Amino acid replacements in a nanobody designed against a Queuovirinae neck protein

The target was the neck protein from unclassified Queuovirinae.

Target sequence: MFAKQIKAFVDKTIKGDECTINKIRRDAAFVLFARITISTAVDKGILRGNWVCTLERPFSGEVMNPPTDRQTVINRMKTVTMGAKLGDDIWYSNNLPYAVPIMQEGWSAQTPKGTFDQHMAAWPQIVEASRKKYGG

Starting nanobody (VHH), numbered sequentially rather than by an antibody scheme: QVQLVETGGGLVQAGGSLRLSCATSGFIFSDSHMGWYRQAPGKERELVASIYSEGTILYADSVKGRFTISRDNAKNTISLEMNSLKPDDTAVYYCNIIARYYDRGSNWGQGTQVTVSS

A model of the two together, with the target as the first chain:
């Protein structure tokens, strides 16, 4: 079973110097991954705590002592996204076998069918909001 | 300035155990996310275990079930207990702060050599 892996990618057509482009992509990645974390079902707290943000390659390992609260997960993800340099791939991964059924198929009342699709569909708007924030 | 000193490496037979230690200074350790990395000759440095300030622990697939990371905030140290060692675990092991803010600069110590003979 493949883990659910999400790569945050900013279109190369975004204009700006390298510093500005990097701020946009870090902020957009942070916003997307925070939305995913917040929407992860609470009744399976271990599921939320298994979201792992990494650079360059998706995380394929094991999470021990996962937190159940969303802010702790968001804070550790923020640490990684804010350390990204231009050219780094930014990944968000969940290796629990239940991540896809819950977030894609809606096996939890807290996470309706299509939740991943909704977040991914919002990606262009997330990038545009981040561009306005840093790119002017 | 950040200082990181790794100790505890050595030569062991396959199946053996080692315990690495990392003494740190120059930053607020209790707020930091810490990791153990390793680098074998000709390979890129890889993160094998990490421990976040709030207690979350991550292990790479290659070491899960065999390695245990821990931290001691009173002594500003992290440790890596390595059991069931394999020849593929042979590397120089380093500790470091994970994903420091916008500063991706190197604060690497000299590391500690772990050699696992078959």

All structures and effects described here are predictions from a structural model, and none was verified by experiment.

The replacement I57M, in the binder's CDR2, was predicted to leave binding about the same as in the starting design. Ile57 and Met57 both lay against target Met64 and formed a backbone-to-backbone hydrogen bond with it. Such a bond needs no particular side chain, which may explain why another hydrophobic residue was tolerated. Elsewhere, binder Glu54 gained a salt bridge to target Arg76, binder Arg104 lost one to target Asp88, and binder Arg100 replaced Arg104 near the like-charged target Lys85. The mutant was not kept.

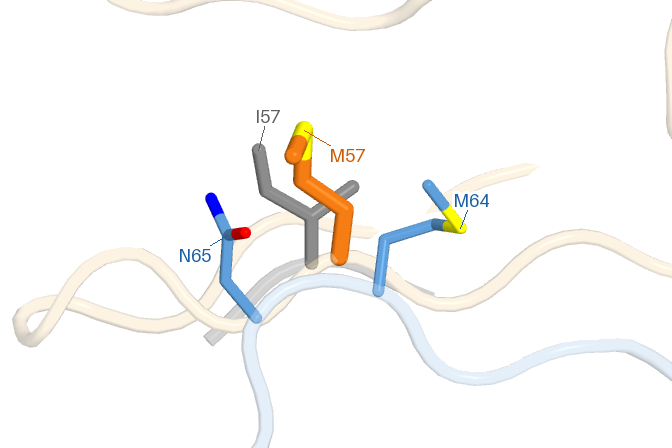
The I57M site with target Met64 and Asn65, showing the old side chain in gray, the new one in orange and target residues in blue. Dashes in these pictures mark polar contacts in a single prediction; the text follows the consensus of the predictions, so the two can differ.

Y59P, also in CDR2, underperformed the starting design in silico. Binder Tyr59 had paired its backbone with that of target Glu62 and rested against target Met64, whereas the mutant could not be placed reliably on the target. Proline lacks an amide hydrogen and restricts the main chain, so it probably disturbed this pairing. The replacement was discarded.

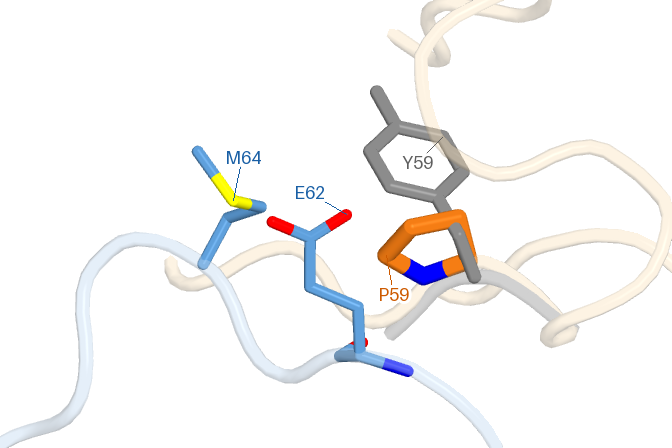
Y59P laid onto the earlier design's pose, with target Glu62 and Met64.

Y59R, at the same position, was predicted to improve binding. Arg59 retained the backbone hydrogen bond to target Glu62 and the contact with target Met64, and it added both packing and a salt bridge with Glu62. Arginine appeared to suit the site because its long aliphatic stem can lie along a surface while its positive tip meets a carboxylate. Binder Arg104 also ceased to lie close to target Lys85. This mutant became the best design so far.

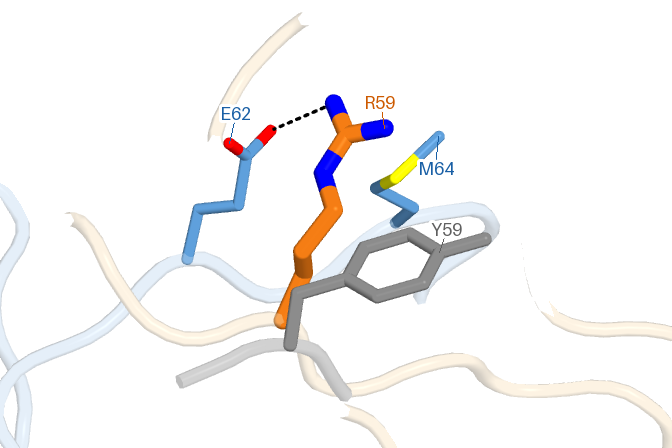
The Y59R site with target Glu62 and Met64.

In CDR3, R100S was expected neither to help nor to hurt. Binder Arg100 had only grazed target Thr79, and Ser100 made no persistent contact, so there was apparently little to lose by removing the long, charged side chain. Arg100 was retained.

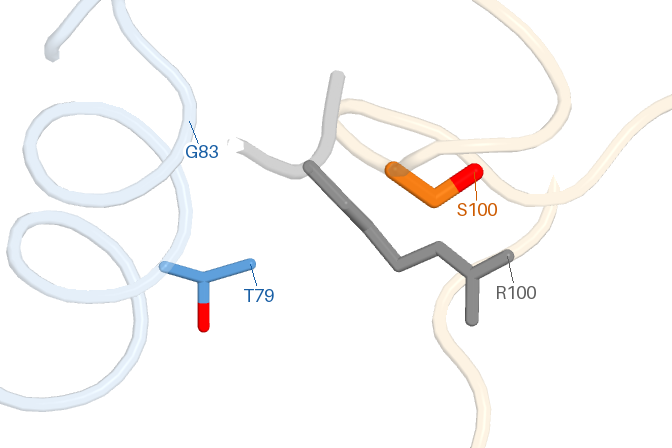
The R100S site with target Thr79 and Gly83.

The CDR2 replacement T56N was predicted to impair binding severely. In the best design so far, Thr56 formed a hydrogen bond to the backbone of target Asn65 and sat against target Pro67. The mutant gave no dependable model of the complex. Asparagine is also polar, but it lacks threonine's methyl group and holds its hydrogen-bonding atoms farther out, so it may have been unable to make both contacts. It was not adopted.

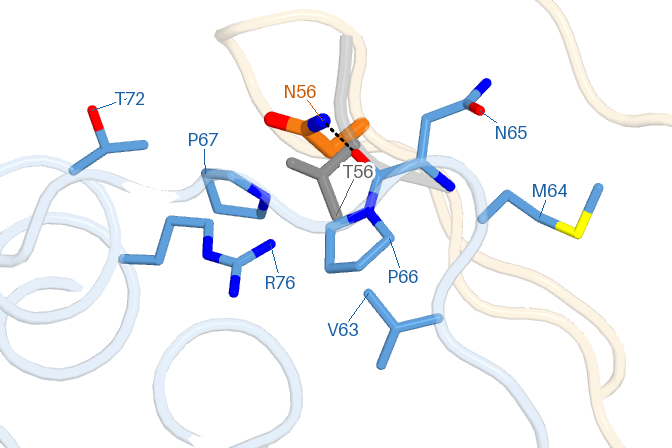
The T56N site with target residues Val63 to Pro67, Thr72 and Arg76.

E54R, a charge reversal in CDR2, greatly underperformed in silico. Binder Glu54 had touched target Thr72, and with arginine in its place the binding arrangement became uncertain. Repulsion from the nearby target Arg76, which had paired with Glu54 in the I57M mutant, was a plausible cause. The glutamate stayed.

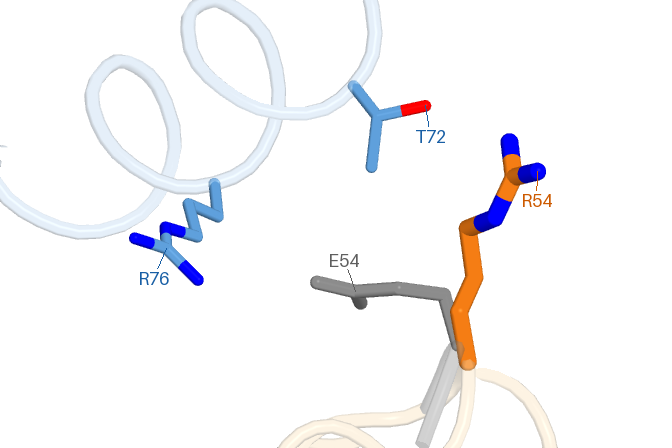
E54R laid onto the earlier design's pose, with target Thr72 and Arg76.

A double mutant combining H33S in CDR1 with D103S in CDR3 outperformed the best design so far in silico. Binder His33 had leaned on target Thr79, a contact that Ser33 gave up, while neither Asp103 nor Ser103 engaged the target consistently. In the binder's framework, Asp61 regained a hydrogen bond to target Ser60 that had been present at the start. These contacts did not clearly explain the gain, and neither replacement could be credited alone. Both were carried forward.

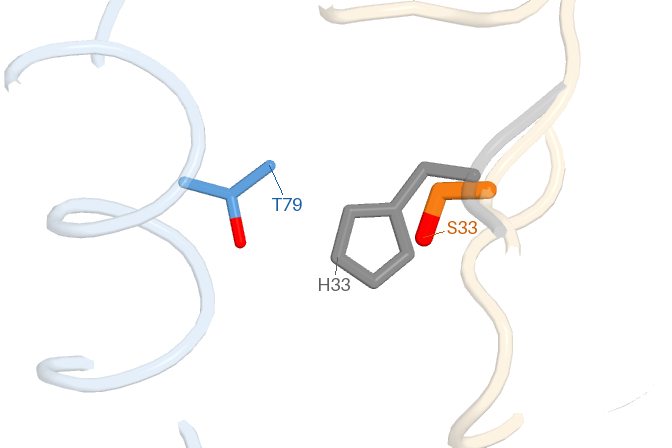
The H33S site with target Thr79.

R100F, in CDR3, was expected to help binding. Neither Arg100 nor Phe100 made a lasting contact with the target in this background, and the hydrogen bond from binder Asp61 to target Ser60 disappeared, so the contacts did not account for the result. Since serine had made no difference here earlier, an effect of the aromatic ring on the loop seemed likelier than simple loss of charge, although the backgrounds differed. The mutant became the best design so far.

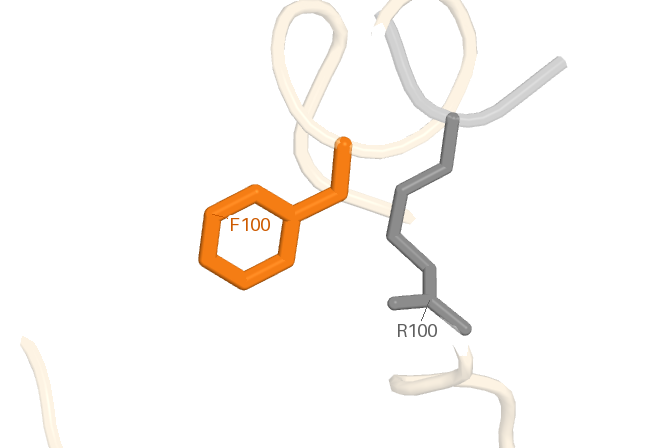
The R100F site, with no target residue near enough to be drawn.

Predicted binding was essentially unchanged by R104K, also in CDR3. Binder Arg104 had formed a salt bridge with target Asp88 while lying near the positive charge of target Lys85. Lys104 bridged to both Asp88 and Glu56 of the target, but the added pairing brought no evident advantage. Either basic residue seemed adequate, and Arg104 was kept.

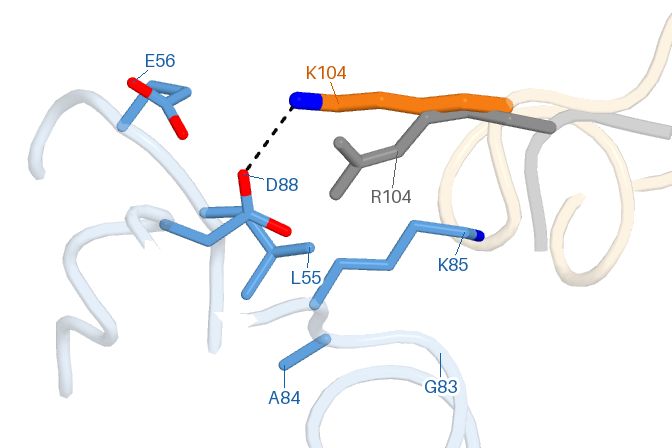
The R104K site with nearby target residues, including Glu56, Lys85 and Asp88.

Together, G55Y in CDR2 and Y102F in CDR3 were expected to hurt binding badly. The backbone of binder Gly55 had formed a hydrogen bond with target Asn65, and binder Tyr102 had nestled against target Leu55 and Val80. The mutant had no well-defined position on the target. A bulky residue may not have fitted the backbone shape that glycine allowed, or the hydroxyl of Tyr102 may have mattered, but the two effects could not be separated. Neither replacement was kept.

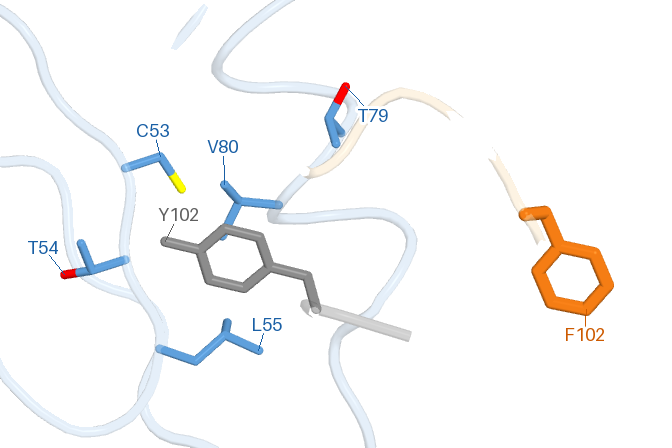
Y102F laid onto the earlier design's pose, with target residues including Leu55, Thr79 and Val80.

R59Y, which restored the starting residue in CDR2, underperformed the best design so far by a wide margin in silico. Arg59 had provided backbone pairing and a salt bridge with target Glu62, along with packing against target Glu62 and Met64, and the mutant could not be placed with confidence. The result supported a role for the positive charge. However, Tyr59 had allowed a defined complex in the starting design, so its cost may have depended on the intervening replacements. Arg59 remained.

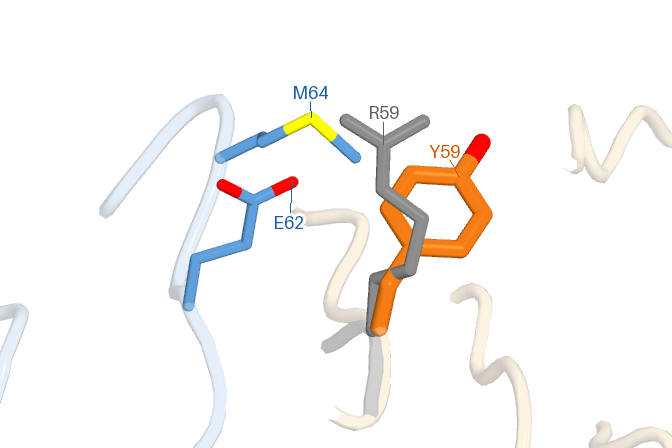
R59Y laid onto the earlier design's pose, with target Glu62 and Met64.

The CDR2 replacement Y52G was predicted to impair binding greatly. Binder Tyr52 had lain against target Arg76, an arrangement that suits an aromatic ring and a flat, positively charged group. Gly52 made no stable contact, and the nanobody shifted on the target. Binder Tyr102 left target Leu55 and Val80 for target Arg57, while binder Phe100 moved onto Val80. Tyr52 therefore appeared to help set the orientation of the whole binder, and it was retained.

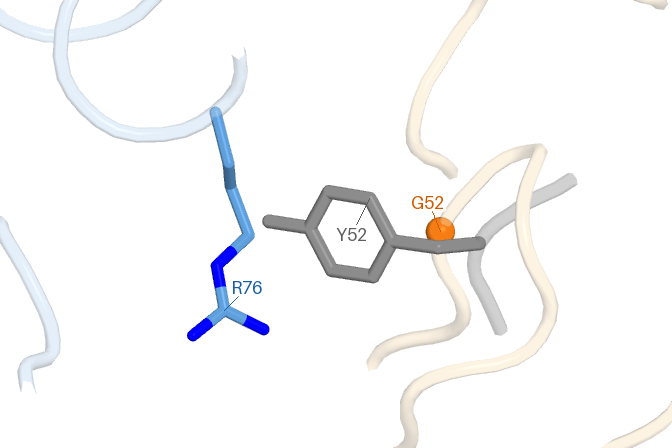
The Y52G site with target Arg76.

The mutant carrying T56L in CDR2 and S103Q in CDR3 strongly underperformed in silico. Leu56 touched target Val63, Asn65 and Arg76, but it lacked the threonine's hydrogen bond to the Asn65 backbone and its contact with target Pro67. Ser103 had only brushed target Gly83 and Lys85, whereas Gln103 lay against target Glu56 and formed a backbone hydrogen bond to it. The binder also shifted, gaining contacts through its Ile57, Asp61 and Phe100, while its Glu54 lost target Thr72 and its Tyr102 lost target Val80. New contacts thus did not ensure a better design. Loss of Thr56 was a reasonable suspect given the T56N result, although S103Q could have contributed. Both replacements were dropped.

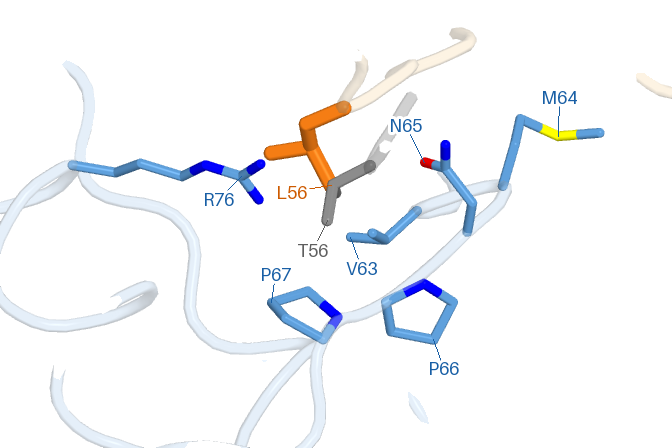
The T56L site with target residues Val63 to Pro67 and Arg76.

Combining Y52Q and G55N, both in CDR2, was expected to hurt binding severely. Binder Tyr52 had contacted target Arg76, and the Gly55 backbone had bonded to target Asn65, but no trustworthy complex emerged for the mutant. Removal of the aromatic ring would fit the Y52G result, though the loss of glycine might also have been responsible. The mutant was set aside.

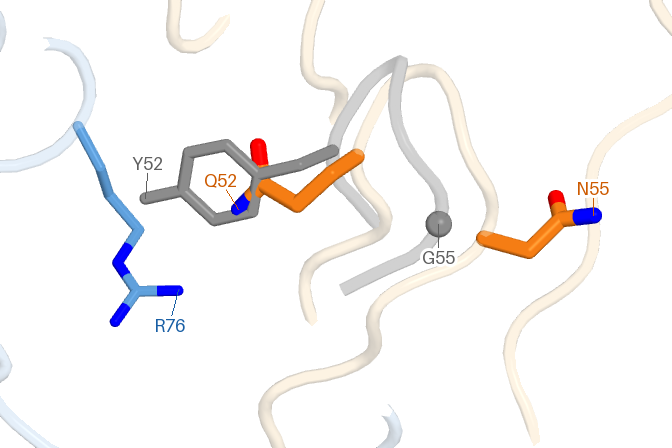
Y52Q and G55N laid onto the earlier design's pose, with target Arg76.

Y102D, in CDR3, was predicted to impair binding. Binder Tyr102 had covered target Leu55 and Val80, whereas Asp102 found no regular partner, probably because a short, charged side chain is poorly suited to that hydrophobic patch. A hydrogen bond gained between binder Thr56 and target Arg76 did not make up the difference, and Tyr102 was kept.

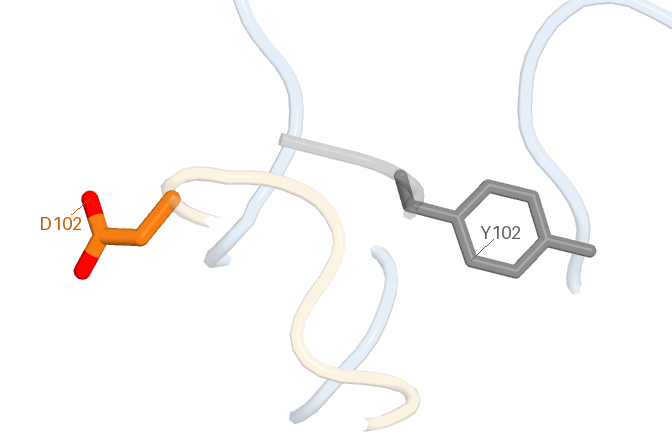
The Y102D site with the old binder laid onto the new pose and no target residue near enough to be drawn.

The best design overall carried H33S, Y59R, R100F and D103S. It far outperformed the starting design in silico, and its interface was predicted with moderate confidence.

Final sequence: QVQLVETGGGLVQAGGSLRLSCATSGFIFSDSSMGWYRQAPGKERELVASIYSEGTILRADSVKGRFTISRDNAKNTISLEMNSLKPDDTAVYYCNIIAFYYSRGSNWGQGTQVTVSS

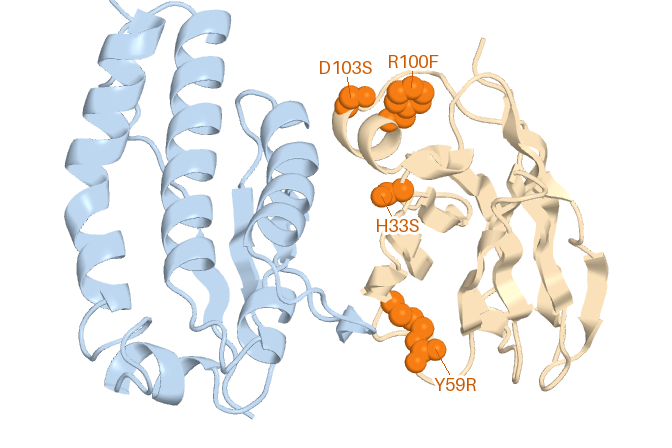
The whole final complex, with the target in pale blue, the binder in pale orange and the side chains that differ from the start as orange spheres.

Taken together, the predictions favored a binder whose CDR2 ran along target residues Glu62 to Pro67, held by backbone hydrogen bonds from binder positions 55, 57 and 59. Arginine was preferred at 59, opposite target Glu62, which framework Lys64 also touched. Either isoleucine or methionine served at 57, and binder Leu58, which was never varied, lay against the hydrophobic target residues Val52, Phe59 and Val63. The models also favored an aromatic residue at 52 against target Arg76, glutamate over arginine at 54, and threonine at 56. Glycine seemed the safest choice at 55, although it was replaced only in double mutants.

In CDR3, the predictions favored tyrosine at 102 on target Leu55 and Val80, and accepted either arginine or lysine at 104 beside target Asp88. Binder Phe100 and the pair Ser33 and Ser103 were favored without steady target contacts of their own. The changes they argued against were proline or a return to tyrosine at 59, a positive charge at 54, loss of the ring at 52, larger residues at 55 or 56, and an acidic residue at 102.